# Mutating a nanobody against a DUF3572 domain-containing protein

The target is a DUF3572 domain-containing protein from Erythrobacteraceae.

Target sequence: MGDKYSYEKAFTIPQPPDSRFEDNSLSAQTLALAAIGWLVGDAERAERYMAMTGLDPDALRNGLADDAVLASILEFLTNYEPDLIKAAEALATTPEEIVAAHQELAQ

Starting nanobody, numbered sequentially along the chain: EVQLVESGGGVVQPGGSLRLSCAASGFDFSRNDMYWYRQAAGIERELIAAILNLELIYYVDSVKGRFTISRDNSENTMYLQMNSLRAEDTGLYYCARTRENSAFTFFRPPFIWGQGTLVTVSS

Predicted starting complex, target first:
């Protein structure tokens, strides 16, 4: 109520962020970061991932801004359907979106 | 009802510091990855930091070394300590949560956002 008029007086009225109006897309980067968060919550899964990629925990921690690291998480999921299905459920998305996000990051 | 409320923005001189807070309610904060975004005028919203499960932390290169994300699960609050602020850090800062919460299975918005807190860096 009172807060609206104060920022209007500050010159221009910025458009509200589109996300408050239900943007249905999830960026491939954000999906991969969320997948990493889910993956490290299970020690056996995390160990399989690190063994497959050759990354150690420090390399993973330091590589979260690297698209190759992000793509490798999604590749790991797409290569083992039981994990892919569980990740999709935990992330409130679909296996198809995870596969598409992998393809986007691997370009 | 899920709510995220940002605070701590303000006007500072270049080189100054601010600490932003994101107070969360309506979900299990400790089990959710949390994100900071910012939006400068005329630019689309940019992911700048995230704190993931087991304290894995992401920073975009432009803020790495200057900003520190943290969380206090007992207070359901995430923080962003911003040091060595520059004019280009001016913008509206939002905290966000991704669609990991199953309570929203019928709709899949990519994010749940707060209202934002304004940071202005000017001399």
């Amino acid at each position: 109520m009172g807060d609206k008029y104060s920022y209007e007086k500050a010159f221009t009225i910025p458009q509200p962020p589109d996300s408050r109006f239900e943007d249905n897309s999830l960026s491939a980067q954000t999906l991969a970061l969320a997948a990493i968060g889910w993956l490290v919550g299970d020690a056996e899964r995390a160990e399989r991932y690190m063994a497959m990629t050759g990354l150690d925990p420090d390399a993973l921690r330091n590589g979260l801004a690297d698209d190759a690291v992000l793509a490798s998480i999604l590749e790991f999921l797409t290569n083992y359907e039981p994990d892919l299905i569980k990740a999709a459920e935990a992330l409130a998305t679909t296996p198809e979106e995870i596969v598409a996000a992998h393809q986007e990051l691997a370009q | 009802e899920v709510q995220l409320v940002e605070s701590g923005g303000g006007v500072v001189q270049p080189g100054g510091s601010l600490r932003l807070s994101c107070a969360a309610s309506g979900f299990d904060f400790s089990r959710n990855d949390m994100y900071w975004y910012r939006q400068a005028a005329g630019i689309e919203r940019e992911l700048i930091a995230a704190i993931l499960n087991l304290e894995l932390i992401y920073y975009v290169d432009s803020v790495k070394g200057r900003f520190t994300i943290s969380r206090d699960n007992s207070e359901n609050t995430m923080y962003l300590q911003m040091n060595s602020l520059r004019a280009e850090d001016t913008g509206l800062y939002y905290c966000a949560r991704t669609r990991e919460n199953s309570a929203f299975t019928f709709f899949r918005p990519p994010f749940i956002w707060g209202q934002g807190t304004l940071v202005t860096v000017s001399s």

All structures and binding effects here are computed predictions, not experimental measurements.

## CDR1, CDR2 and CDR3

What is the expected binding outcome of D33P/R108Q?

Prediction: Probably diminished binding. In the starting binder, Asp33 grazes target Ala34 and Gly37, while Arg108 hydrogen-bonds to target Thr93 and forms a salt bridge with Glu97. Neutral glutamine cannot keep that bridge, but the mutant has no reliable pose, and either mutation could be responsible.

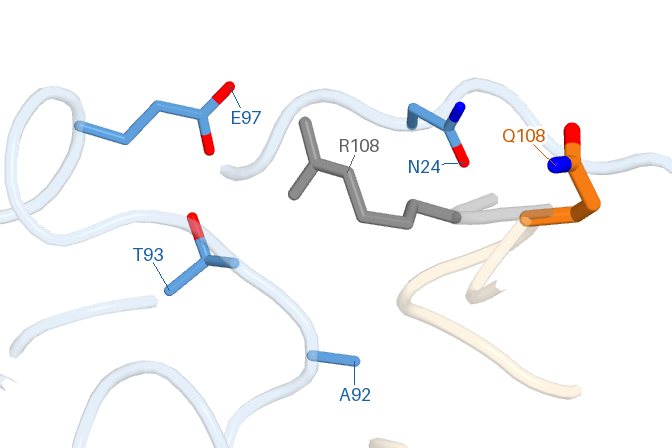
R108Q near target Thr93 and Glu97, with the old side chain gray, the new one orange and target residues blue. Each close-up shows one of several predicted models, with close polar atoms joined by dashes; the text goes by what most predictions agree on, which may be fewer bonds.

What's the likely effect of D33Y/R108I?

Prediction: Likely a loss in binding. The mutant's placement is again uncertain. Isoleucine offers neither arginine's charge nor its side-chain hydrogen bonds, though bulky Tyr33 in CDR1 may also contribute.

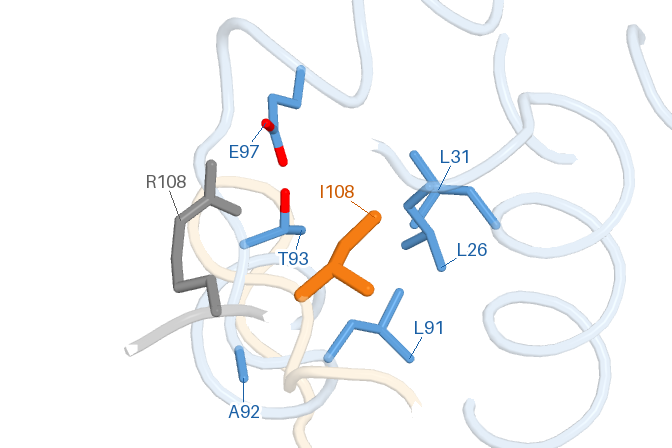
R108I overlaid on the earlier pose, near target Leu26, Thr93 and Glu97.

Does L52V/T98L lose or gain affinity relative to the working design?

Prediction: Neither, to any clear degree. Binder Val52 keeps leucine's contact with target Leu33, and Leu98 brushes target Ala34 where threonine had no stable partner. The pose shifts: binder Phe104 meets target Thr93, while CDR2 loses its hydrogen bond to target Gly37 and its packing against Val40. These changes may offset each other.

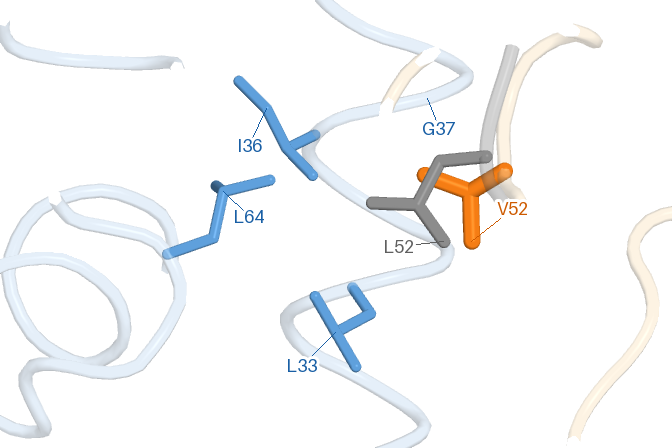
L52V beside target Leu33, Ile36, Gly37 and Leu64.

Up, down or flat: how does Y59W/R99Q affect binding?

Prediction: Down. Binder Tyr59 and Arg99 only skim target Ala65 and Ala92, respectively, and the mutant cannot be placed reliably, so contacts do not explain the result. The starting sequence remains the working design.

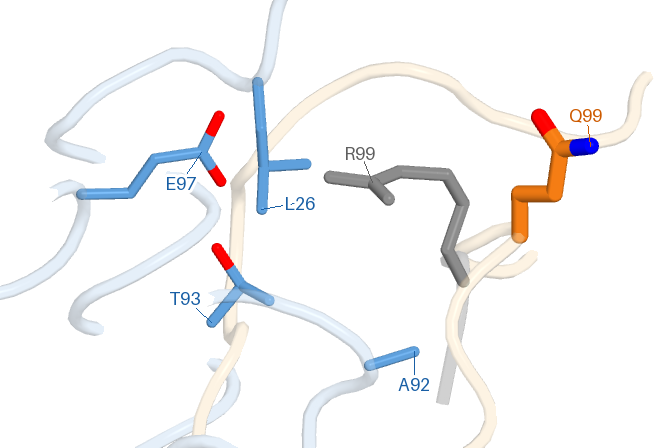
R99Q overlaid on the earlier pose, near target Ala92, Thr93 and Glu97.

## CDR3 and the target's loops

What is the expected binding outcome of P109N/P110K?

Prediction: Probably improved binding. Both binder prolines touch target Asn24, Pro109 only faintly. In the shifted pose, Asn109 makes a backbone-to-backbone hydrogen bond with target Ala92, Lys110 rests against target Asp23, and binder Asn101 also reaches Ala92. Replacing prolines frees the backbone and restores its amide hydrogens, which may let the loop fit better. Both mutations are carried forward.

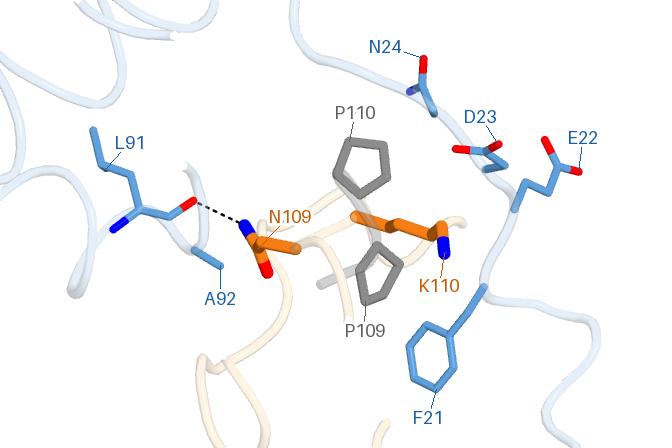
P109N/P110K near target Asp23, Asn24 and Ala92, with the old binder overlaid on the new pose.

What's the likely effect of N101P?

Prediction: Likely a gain in binding. Binder Asn101 contacts target Ala92, whereas Pro101 covers both Ala90 and Ala92. The pose adjusts, bringing binder Leu56 against target Leu60. Proline's nonpolar ring plausibly suits the two alanines and may steady the loop. N101P joins the working design.

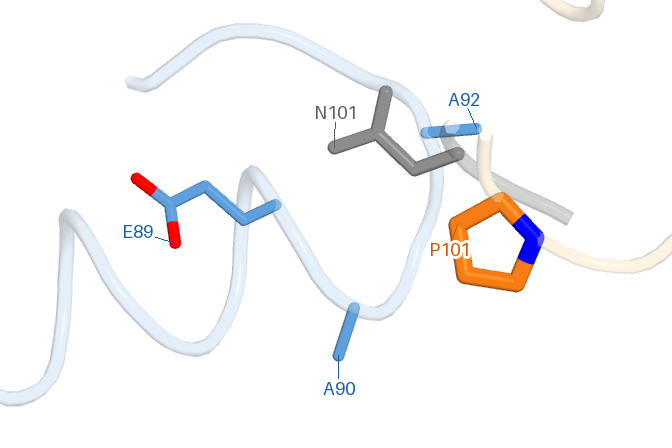
N101P beside target Glu89, Ala90 and Ala92.

## CDR2 on the helical face, with CDR3 alongside

Does N53L/F107V lose or gain affinity?

Prediction: It loses a great deal. Binder Asn53 hydrogen-bonds to the backbone of target Gly37 and nestles against Gly37 and Val40. Leucine lacks the polar amide and merely grazes this patch, while binder position 107 has no lasting contact either way. In the shifted pose, binder Lys110 gains packing against target Ala92 and Leu56 leaves target Leu60. The lost hydrogen bond is a plausible cause, though this pair does not isolate it.

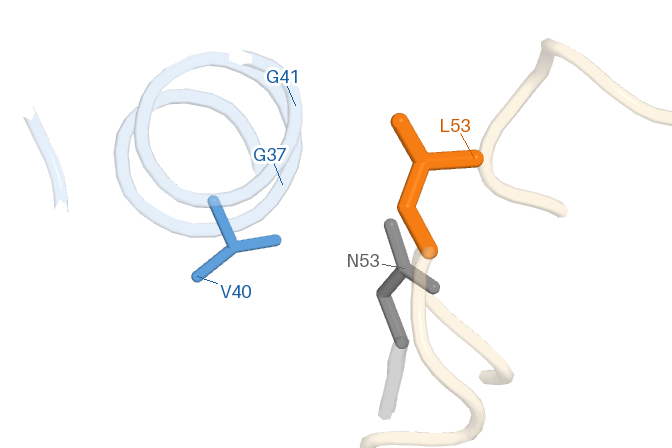
N53L beside target Gly37, Val40 and Gly41.

Up, down or flat: how does F106P/K110P affect binding?

Prediction: Down. Binder Phe106 lies against target Ala92 and Thr93, while Lys110 now touches target Asn24 and hydrogen-bonds to the Ala92 backbone. After the pose shifts, Pro106 only brushes its partners and Pro110 has no stable contact. Shorter reach or a stiffer loop could account for this.

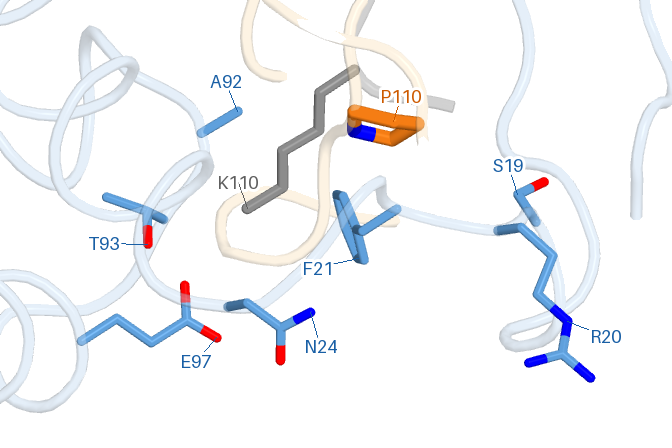
K110P near target Asn24, Ala92 and Thr93.

What is the expected binding outcome of L54I?

Prediction: Probably greatly diminished binding. Binder Leu54 sits against target Val40, and the mutant yields no dependable pose. Isoleucine is similarly hydrophobic but branches closer to the backbone, suggesting that shape matters here.

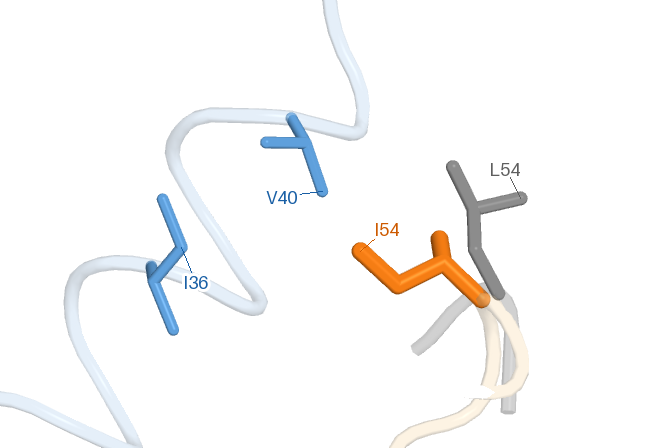
L54I beside target Ile36 and Val40.

What's the likely effect of N53R/Y58R?

Prediction: Likely a large loss in binding. Binder Asn53 bonds to target Gly37, while Tyr58 hydrogen-bonds to target Gln29 and lies against Gln29, Leu33, Leu64 and Ala65. The mutant's placement is unresolved. Long, charged arginines may fit poorly on these largely nonpolar patches.

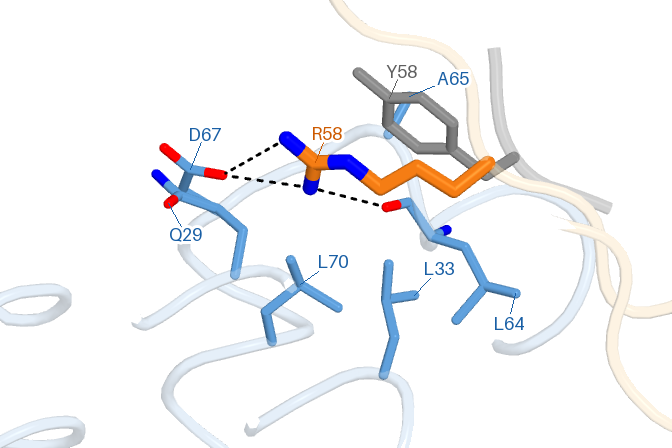
Y58R among target Gln29, Leu33, Leu64 and Ala65.

Does L52I/I57P lose or gain affinity?

Prediction: It loses heavily. Binder Leu52 contacts target Leu33, and Ile57 skims target Arg61 and Leu64. No trustworthy pose emerges for the mutant. Since branched valine is tolerated at 52 in an earlier mutant, backbone distortion by Pro57 is a reasonable but unproven suspect.

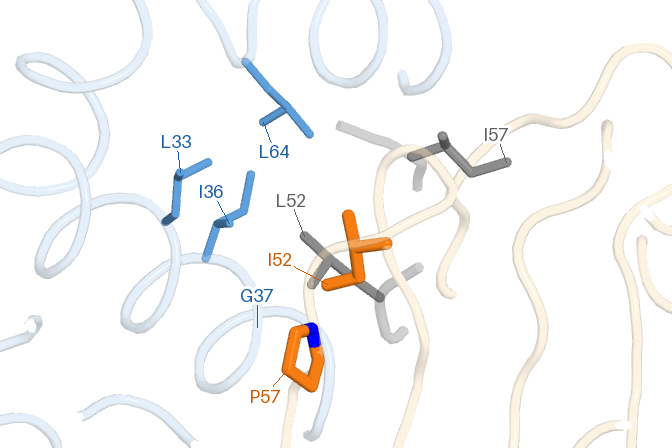
L52I/I57P near target Leu33, Ile36, Gly37 and Leu64.

Up, down or flat: how does L54P/F104Y affect binding?

Prediction: Sharply down. Binder Leu54 touches target Val40, Phe104 has no consistent partner, and the mutant's contacts are uncertain. As with L54I, losing leucine's shape may matter, although F104Y cannot be excluded.

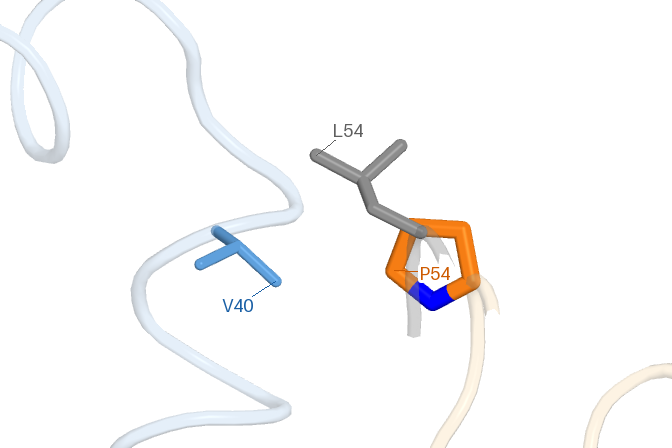
L54P beside target Val40.

What is the expected binding outcome of N53L alone?

Prediction: Probably greatly diminished binding. The mutant cannot be positioned with confidence, and this time N53L is the only change. Leucine is roughly asparagine's size, which points to binder Asn53's hydrogen bond with the target Gly37 backbone as the important feature.

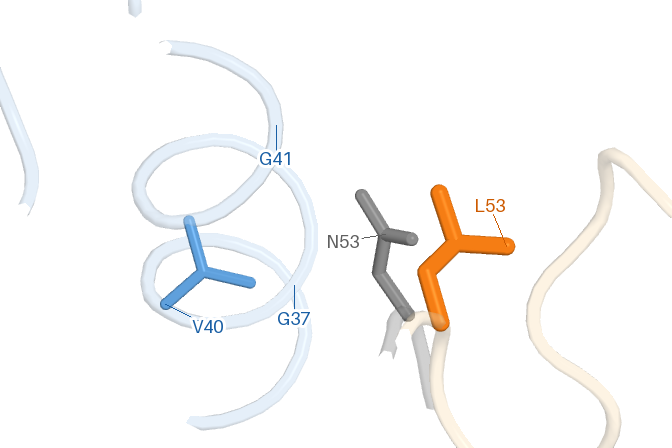
N53L overlaid on the earlier pose, near target Gly37, Val40 and Gly41.

What's the likely effect of N53V/R108N?

Prediction: Likely a large loss in binding. Binder Arg108 now only grazes target Asn24, while valine at 53 cannot supply the side-chain bond to target Gly37. The pose is uncertain, but the result matches every other replacement of Asn53.

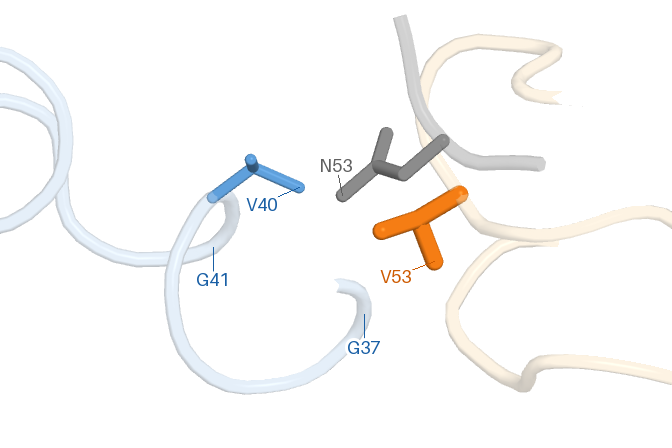
N53V beside target Gly37, Val40 and Gly41.

## The target surface from Leu26 to Ala34

Does T105M/F111L lose or gain affinity?

Prediction: It stays about the same. Binder Phe111 contacts target Leu26 and Thr30, and Leu111 keeps only Leu26. Met105 loses threonine's faint touch on target Ala92, and the shifted pose separates binder Leu56 from target Leu60. A smaller hydrophobic residue may suffice at 111, but neither mutation is kept.

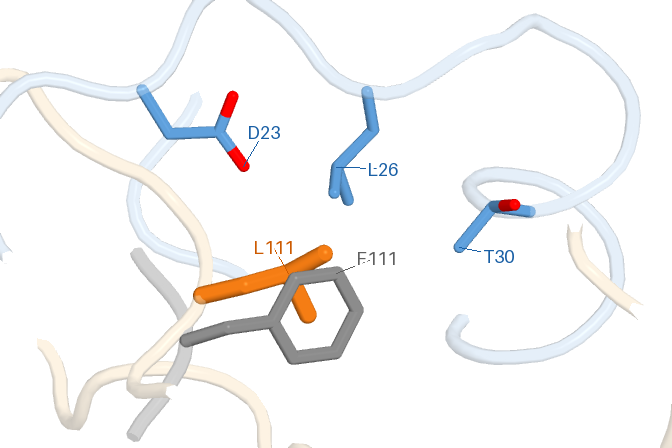
F111L near target Asp23, Leu26 and Thr30.

Up, down or flat: how does Y58S affect binding?

Prediction: Far down. Binder Ser58 still touches target Leu33 and Leu64 and adds a hydrogen bond to the Leu64 backbone, but loses tyrosine's contacts with Gln29 and Ala65. Binder Leu47 and Arg108 reach target Gln29 and Asp23, respectively, and Leu56 trades target Leu60 for Leu64. These additions apparently cannot replace the aromatic ring and its far-reaching hydroxyl.

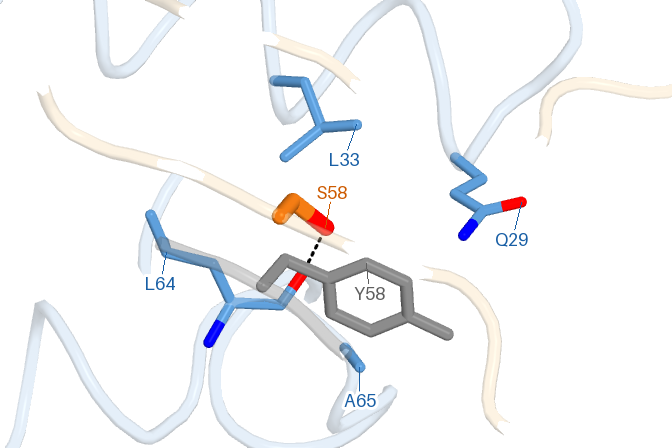
Y58S among target Gln29, Leu33, Leu64 and Ala65.

What is the expected binding outcome of E55D/T98I?

Prediction: Probably improved binding. Neither original binder residue has a stable target contact. In the shifted pose, Asp55 makes a backbone hydrogen bond with target Arg61 and Ile98 lightly touches target Leu26 and Ala34, although binder Leu56 leaves target Leu60. Either the new bond or the added nonpolar surface could help. Both mutations enter the working design.

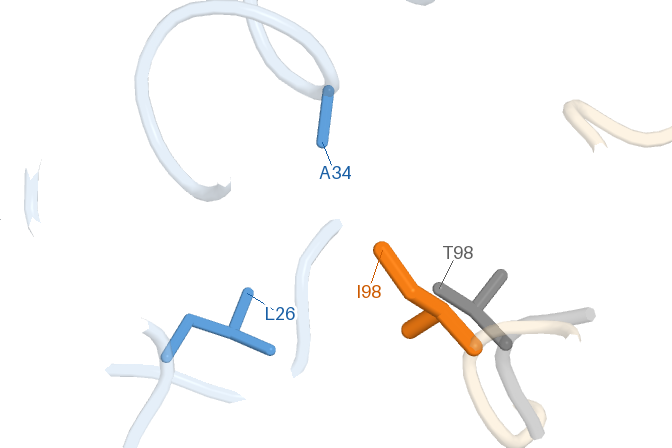
T98I near target Leu26 and Ala34.

What's the likely effect of L52W?

Prediction: Likely a large loss in binding. Binder Leu52 fits against target Leu33, whereas the tryptophan mutant has no credible pose. Its double ring is probably too bulky for a site that accommodates leucine or valine.

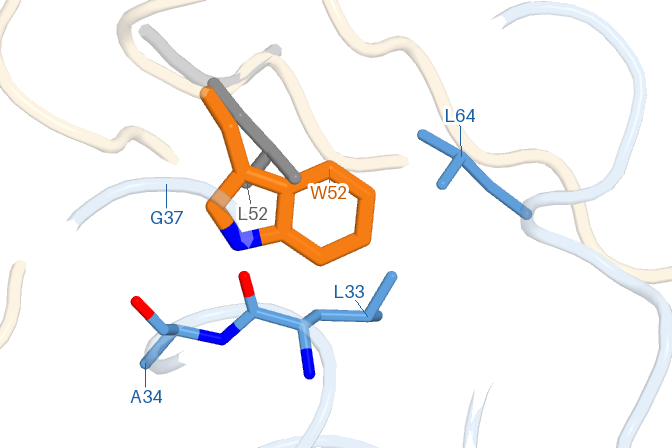
L52W overlaid on the earlier pose, near target Leu33, Ala34, Gly37 and Leu64.

## The whole interface

The best design overall carries E55D/T98I/N101P/P109N/P110K. It is predicted to bind far better than the start, with moderate confidence in the modelled interface.

Final sequence: EVQLVESGGGVVQPGGSLRLSCAASGFDFSRNDMYWYRQAAGIERELIAAILNLDLIYYVDSVKGRFTISRDNSENTMYLQMNSLRAEDTGLYYCARIREPSAFTFFRNKFIWGQGTLVTVSS

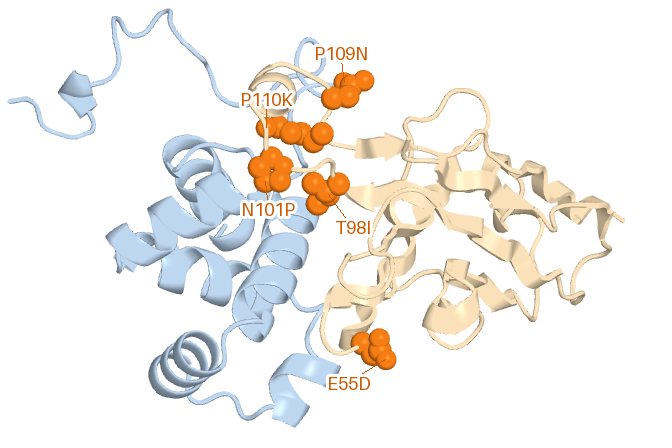
The final complex, with the target pale blue, the binder pale orange and side chains that differ from the start as orange spheres.

On the target's helical face, the predictions favor a closely fitted CDR2: a modest aliphatic residue at 52 against target Leu33, Asn53 bonding to the target Gly37 backbone, Leu54 and Leu56 against target Val40, and Tyr58 spanning target Gln29 and the neighboring nonpolar patch. Binder Tyr35 and Tyr37 contact target Thr30, though neither is tested by mutation.

In CDR3, they favor Pro101 against target Ala90, Phe106 over target Ala92 and Thr93, the polar Asn109 and Lys110 pair along target Asp23 to Leu26, and a hydrophobic residue at 111 against target Leu26. Binder Asp55 and Ile98 are supported only as a pair.

The predictions argue against great bulk at binder position 52, losing the amide at 53, altered branching at 54 and a small side chain at 58. Proline depends on its place: it is favored at 101, but disfavored when introduced at 106 and 110 together.